# Substitutions in a minibinder against muconolactone delta-isomerase

The starting design was a 69-residue minibinder directed at muconolactone delta-isomerase from Streptomyces.

Target sequence: MLSDPDESVSGMETAPTPDSGGEEHAVIAHFRLAGEGLGDADQRKLVYEAQRAMAAVTEEANVGEVDGNEFGGGKAVVYAYGPDADALFKVIEPILRGLPFRPAHVVLRRGDDASRVDL

Starting binder: QSSSELIKNAKEIMKRALKEKKKLILTIIDKDDKEYTFTSKSYDRFEERFPSVEKLKDQIVFYEIEELQ

Predicted structure:
Amino acid sequence: MLSDPDESVSGMETAPTPDSGGEEHAVIAHFRLAGEGLGDADQRKLVYEAQRAMAAVTEEANVGEVDGNEFGGGKAVVYAYGPDADALFKVIEPILRGLPFRPAHVVLRRGDDASRVDL
Amino acid sequence: QSSSELIKNAKEIMKRALKEKKKLILTIIDKDDKEYTFTSKSYDRFEERFPSVEKLKDQIVFYEIEELQ
């Protein structure tokens, strides 16, 4: 269940937001599923359960939020956002490495900079 | 209705709904019957992913936007 309340920053219109203005940080996890579609029900369930676990630890550590996924073309992608991609990744990395789907990698996006971690 | 018009309409509906703090699922089906789903609760986060959808513009035959409960 995707039950988290909305976290929106759309009400901040008074000035450019240099500390968060260009880009918030993101951790974007990519997984290859078997096949060419959305994944089977068991595969999707594992991803949803991981997202829920990630949301719980992210909220507990106050490092951001988990928001968004993509399925299709035999791939799953999971998104998490926060002010510090390295701090966020440290918290959710064990959950991501626990998923059995390979190849897998994570992109840590820090504004205009991005780096890749293979899982 | 052309794929470009479908994508333009989907973006406008999602932009309004996400400004109202609704959580949405966008489902797209291409000409090869391959299905793709995309979710977010923030338009700015969602918009960053739309350039990939624009590359599909001549292949998209269907979209559906659902509110998450």

The binder's second strand lay along a strand of the target, with backbone hydrogen bonds from binder Thr37 to target Phe71 and from binder Thr39 to target Asn69. Beside this pairing, binder Lys41, in a loop, and Arg45 and Arg49, on the second helix, formed salt bridges with acidic target residues.

All structures and effects on binding described here were predicted by computer, not measured in a laboratory. Each trial was compared with the parent, the best design up to that point. Substitutions always refer to the binder.

## Trial 1: Arg45→Leu

Arg45 formed salt bridges with the target's Glu24, Glu65 and Asp67 and rested against Glu65 and Tyr81. With leucine there, the design ranked far worse, and the model could not place it reliably on the target. Leucine cannot pair with carboxylates, so the acidic cluster probably lost an important partner.

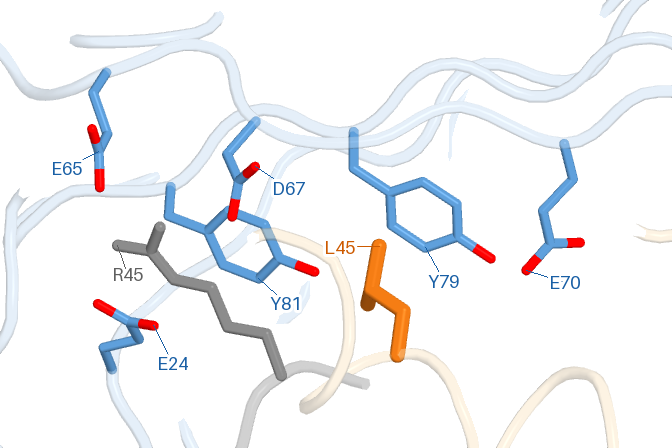
Arg45→Leu overlaid on the parent's pose near target Glu24, Glu65, Asp67 and Tyr81, with the old side chain gray, the new one orange and target residues blue. Only one of the repeated predictions is pictured each time, with dashes for its possible hydrogen bonds; only those that persist from model to model count as bonds in the text.

## Trial 2: Glu48→Trp

Glu48, on the second helix, made a salt bridge with target Arg109. The variant ranked about the same. Tryptophan lay against the target's Ile28, Tyr81 and Arg109, while binder Arg45 stopped packing on target Glu65. The new packing may simply have offset what was lost.

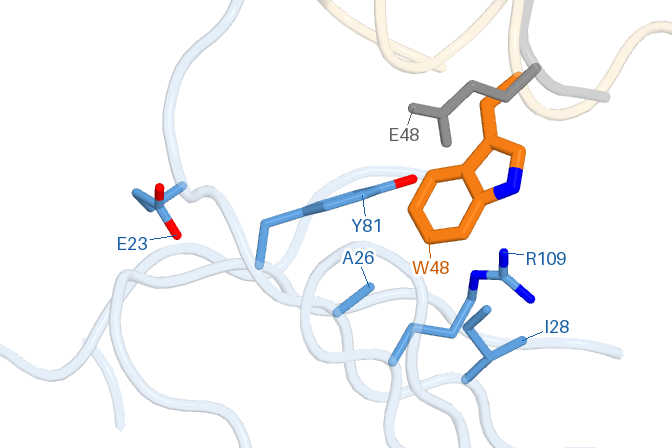
Glu48→Trp with target Ile28, Tyr81 and Arg109.

## Trial 3: Ile25→Lys

Ile25, on the first strand, had no lasting contact with the target. The lysine variant ranked far better and became the parent. Lysine made no steady contact either, so the contacts do not explain the gain. Added positive charge might suit this acidic target, or the residue might affect the binder's own fold.

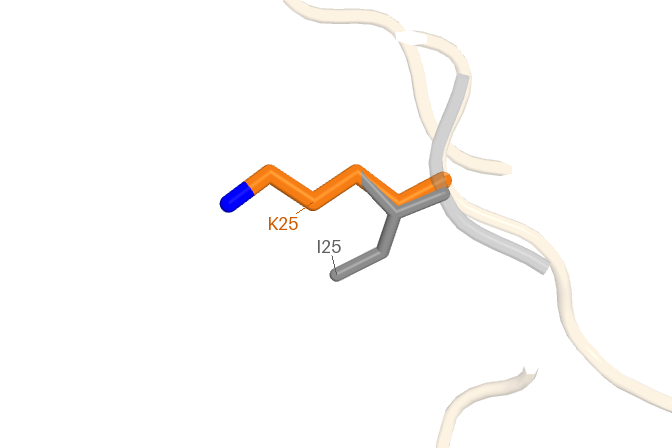
Ile25→Lys, with no target residue close enough to draw.

## Trial 4: Thr37→Val

Thr37 joined the strand pairing through its backbone hydrogen bond with target Phe71. Valine ranked worse, although it kept that bond and added contact with target Leu38. The two side chains are similar in shape, so losing the hydroxyl may have cost more than this modest packing returned.

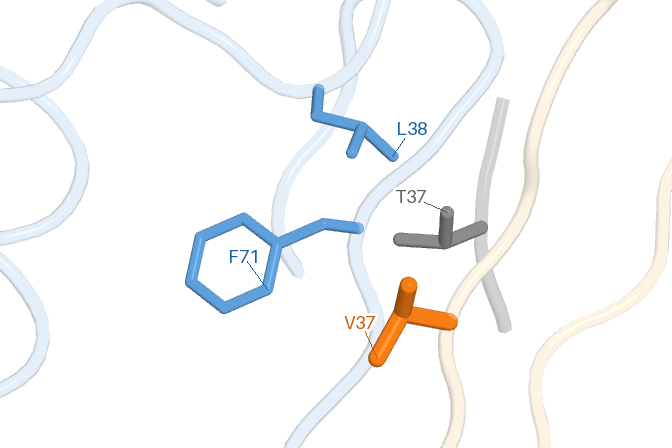
Thr37→Val beside target Leu38 and Phe71.

## Trial 5: Ile13→Glu and Thr37→Trp

Ile13, on the first helix, had no steady target contact, and Thr37 was bonded to the backbone of target Phe71. Together, the substitutions ranked far better, and both were carried forward.

Trp37 kept the backbone bond and packed against the target's Leu38, Arg44 and Phe71. Glu13 found no steady partner, and binder Ser40 lost its hydrogen bond to target Asp67. A broad indole ring can cover nonpolar surface beyond valine's reach, which is a plausible explanation, but neither substitution was tested alone.

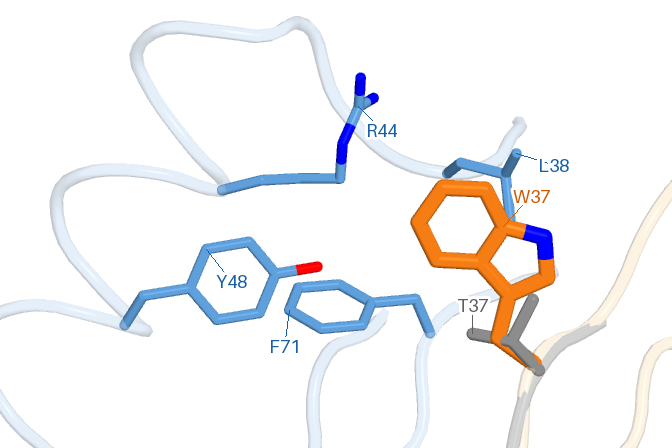
Thr37→Trp among target Leu38, Arg44, Tyr48 and Phe71.

## Trial 6: Ser52→Val

Ser52, on the second helix, had no persistent target contact in this parent. The substitution ranked worse. Valine also lacked a steady contact, and binder Ser40 regained its bond to target Asp67. These contacts do not account for the decline, though β-branched valine tends to fit helices poorly.

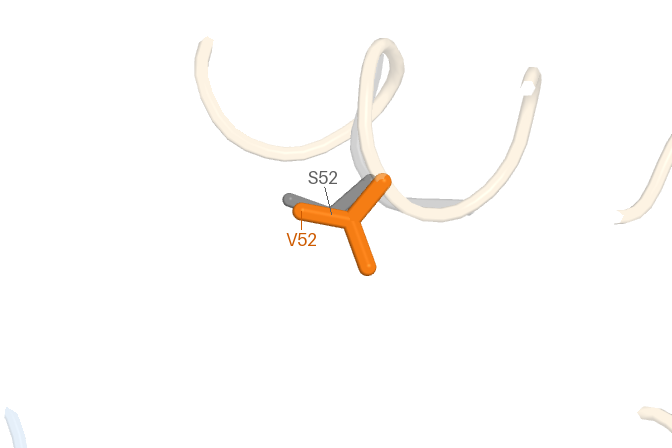
Ser52→Val, with no target residue within drawing range.

## Trial 7: Thr39→Val

Thr39 paired with target Asn69 backbone to backbone and made further hydrogen bonds to that residue's backbone and side chain. Here valine ranked far worse. It preserved the strand pairing and touched Asn69, but the additional bonds disappeared. Since valine essentially swaps threonine's hydroxyl for a methyl, the hydroxyl probably mattered.

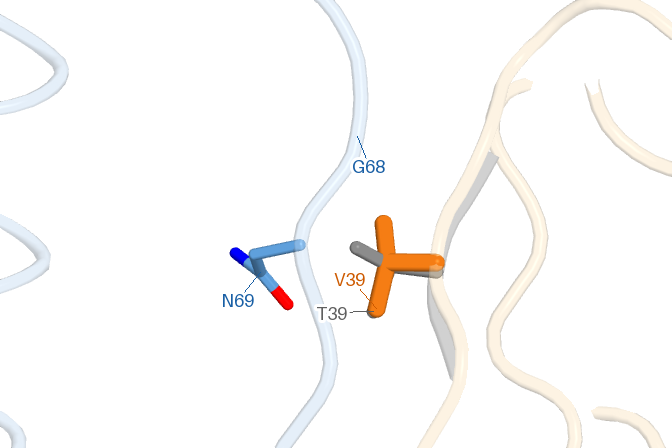
Thr39→Val next to target Gly68 and Asn69.

## Trial 8: Glu35→Leu

Glu35, on the second strand, lay against target Leu38. The leucine variant ranked worse. It touched the same residue and gained no other partner, leaving the result unexplained by contacts. A hydrophobic neighbor was evidently not reason enough for a hydrophobic side chain.

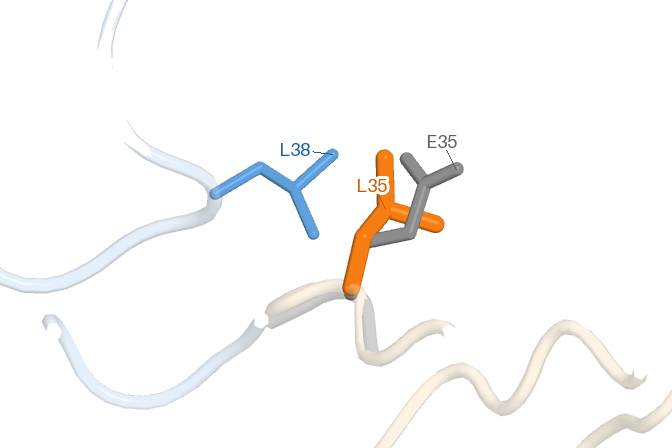
Glu35→Leu beside target Leu38.

## Trial 9: Phe38→Tyr

Binder Phe38, in the paired strand, rested on target Glu70. Tyrosine left the ranking essentially unchanged. Its ring made the same contact, and the added hydroxyl formed no hydrogen bond with the target, suggesting that the shared ring did the work.

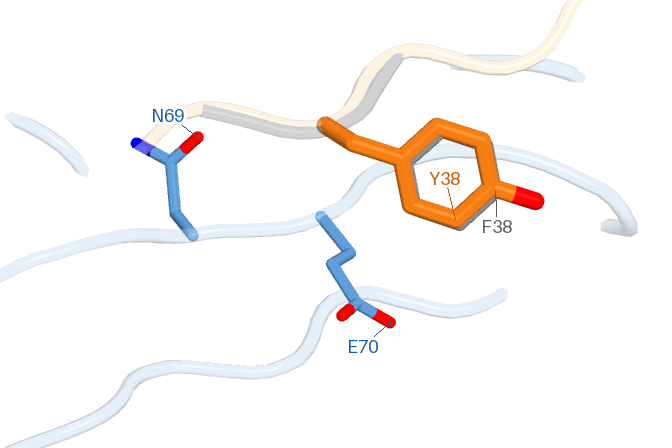
Phe38→Tyr near target Asn69 and Glu70.

## Trial 10: Tyr36→Thr

Tyr36, also on the second strand, packed against target Gly72. With threonine, the design ranked worse. The shorter side chain only grazed the target's Leu38, Phe71 and Gly72. Glycine leaves the backbone exposed, and a flat ring probably covered it more effectively.

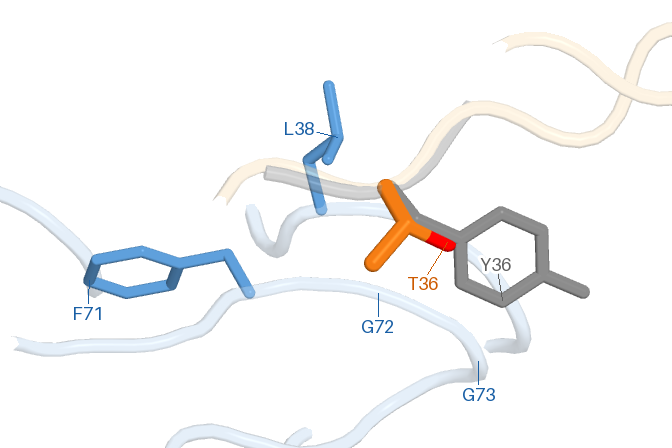
Tyr36→Thr with target Leu38, Phe71, Gly72 and Gly73.

## Trial 11: Ser40→Ala

Ser40, at the end of the second strand, only brushed the target's Asp67 and Gly68 in this parent. The alanine variant ranked far worse. The binder adopted a different pose, in which Ala40 had no steady target contact. The hydroxyl may have helped shape the adjoining loop, since its faint target contacts hardly explain so large a change.

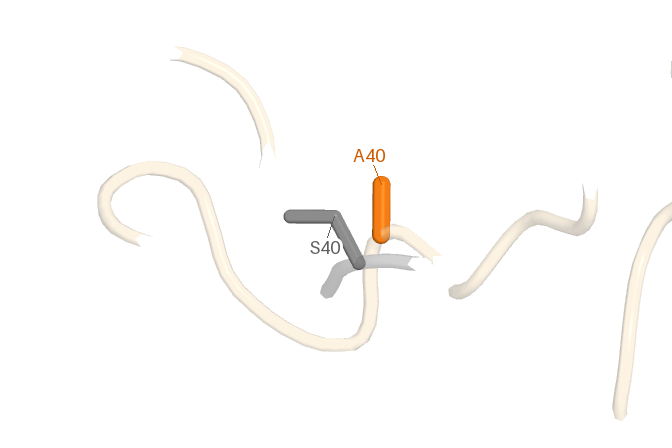
Ser40→Ala with the parent overlaid on the new pose and no target residue near enough to draw.

## Trial 12: Thr39→Glu and Arg49→Asn

Thr39 was hydrogen-bonded to target Asn69. Arg49 formed a salt bridge with target Glu70, bonded to the backbone of Asn69 and packed on Glu70 and Tyr79. This combination ranked worse.

Glu39 kept the strand pairing and bonded to the target's Tyr48 and Asn69, but lacked threonine's extra bond to the Asn69 backbone. Asn49 still touched Tyr79 and bonded to target Tyr81 and Arg109, but lost its links to Asn69 and Glu70. Binder Arg45 also stopped packing on target Glu65 and Asp67. Both substitutions made the binder more negative near an acidic surface, a possible cause, although their effects cannot be separated.

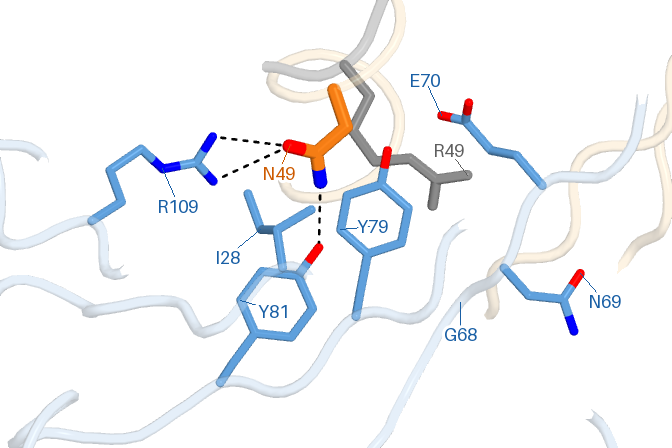
Arg49→Asn among target Asn69, Glu70, Tyr79, Tyr81 and Arg109.

## Trial 13: Thr39→His

The parent still had Thr39, bonded to both the backbone and side chain of target Asn69. Histidine ranked far worse. It retained the strand pairing and a hydrogen bond to Asn69, but lost the extra bond to that residue's backbone. Binder Arg49 also shifted from target Asn69 and Glu70 toward Asp67 and Tyr81. Valine, glutamate and histidine all lacked that extra bond, suggesting that the precise placement of threonine's hydroxyl counted for more than polarity alone.

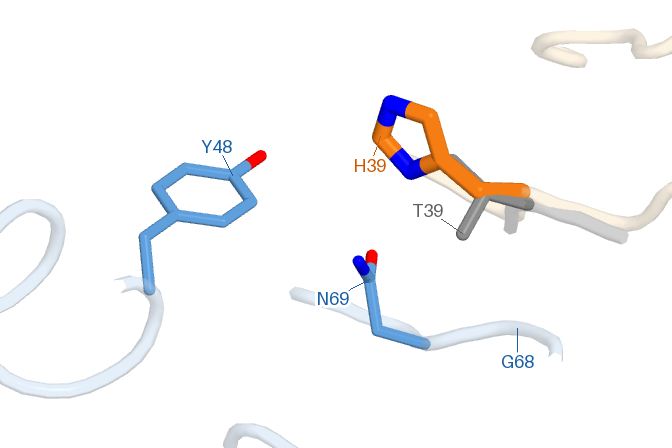
Thr39→His near target Tyr48, Gly68 and Asn69.

## Trial 14: Lys15→Leu

Lys15, on the first helix, made no steady contact with the target. This variant ranked better and replaced the parent. Leu15 had no steady contact either, but binder Arg49 left target Asn69 and Glu70, forming a salt bridge and hydrogen bond with Asp67 and a hydrogen bond with Tyr81.

A similar shift accompanied the decline in trial 13, so it is not a sufficient explanation. Leucine may instead have stabilized the binder's helix. The gain also came with less positive charge, which cautions against explaining trial 3 by net charge alone.

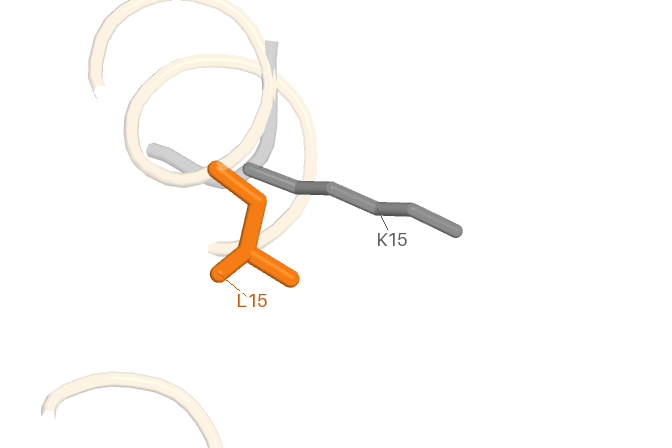
Lys15→Leu, with no target residue close enough to show.

## Trial 15: Phe38→Tyr

In the new parent, binder Phe38 still lay on target Glu70. Once again, tyrosine ranked about the same. It kept that packing, while a hydrogen bond between binder Ser52 and Glu70 disappeared. The two rings appeared interchangeable in both backgrounds.

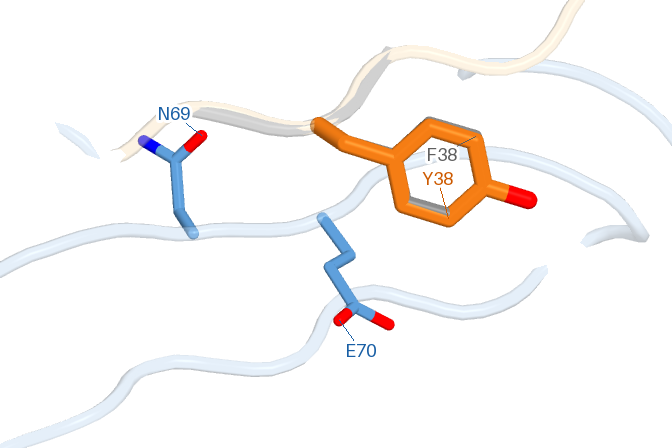
Phe38→Tyr alongside target Asn69 and Glu70.

## Trial 16: Trp37→Thr and Ser40→Asn

Trp37 covered the target's Leu38, Arg44 and Phe71, while Ser40 made only glancing contact with Asp67. The double variant ranked far worse.

Thr37 kept the backbone bond to Phe71 but none of the packing, and Asn40 hardly touched Asp67. Elsewhere, binder Thr39 and Lys41 gained packing, while Arg45 lost its packing on target Glu65 and Ser52 its bond to target Glu70. Removing the indole plausibly hurt, but position 40 had already proved sensitive, so either substitution could have been responsible.

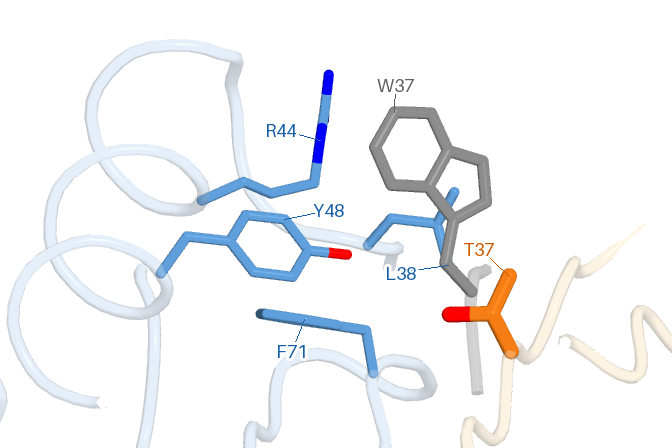
Trp37→Thr with target Leu38, Arg44, Tyr48 and Phe71.

## Trial 17: Glu35→Arg and Ser52→Asn

Glu35 touched target Leu38, and Ser52 was hydrogen-bonded to target Glu70. The pair ranked about level with the parent. Arg35 kept the Leu38 contact, while Asn52 bonded to target Glu70 and Tyr79 and packed on Glu70. Both positions may accept other polar residues, although opposing effects could have canceled.

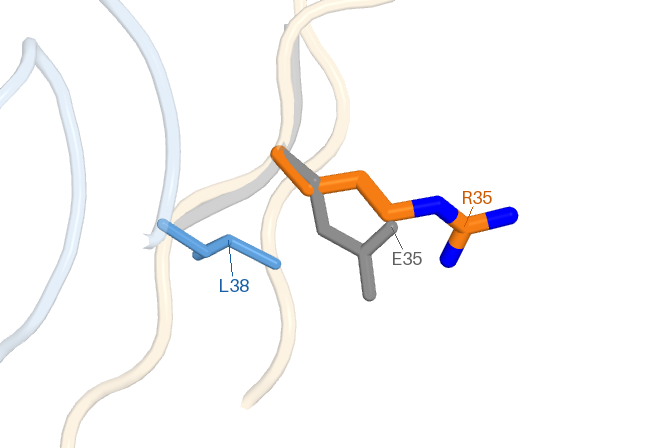
Glu35→Arg beside target Leu38.

## The resulting design

The best design came from trial 14 and carried Ile13→Glu, Lys15→Leu, Ile25→Lys and Thr37→Trp. It ranked far better than the start, and its interface was predicted with confidence. Of the substituted residues, only Trp37 made steady contact with the target.

Final binder: QSSSELIKNAKEEMLRALKEKKKLKLTIIDKDDKEYWFTSKSYDRFEERFPSVEKLKDQIVFYEIEELQ

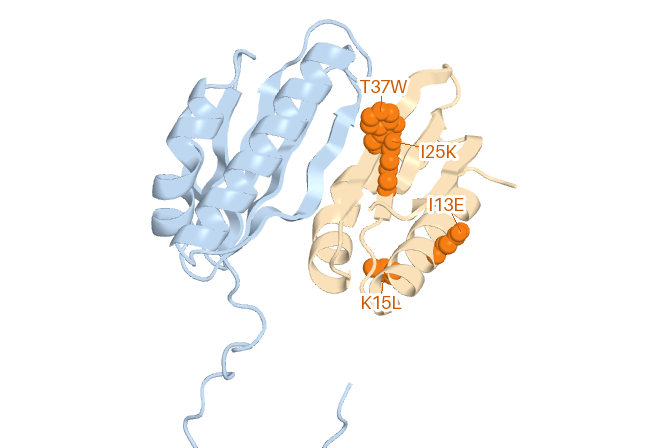
The final complex, with the target pale blue, the binder pale orange and side chains that differ from the start as orange spheres.

## What this target wants from a binder

The predictions favored a binder strand paired with the target's Asn69 and Phe71. Along it, they favored threonine at position 39 for its hydrogen bonds to Asn69, serine at 40, and aromatic rings at 36 and 38 against target Gly72 and Glu70. Tryptophan at 37, covering target Leu38, Arg44 and Phe71, belonged to the best design, though its contribution was never isolated.

Beside the strand, the predictions favored positive side chains facing the target's Glu24, Glu65 and Asp67. The evidence was clearest for binder Arg45. Lys41 and Arg49 also formed salt bridges there, but Lys41 was never varied and Arg49 was changed only in combination. Position 48 accepted either glutamate or tryptophan. Away from the interface, Lys25 and Leu15 were favored for reasons the contacts did not reveal.

The predictions argued against replacing Thr39, stripping the hydroxyl from Ser40 or the charge from Arg45, shrinking Tyr36, and placing leucine at 35 or valine at 37 or 52. Extra contacts alone did not ensure stronger predicted binding.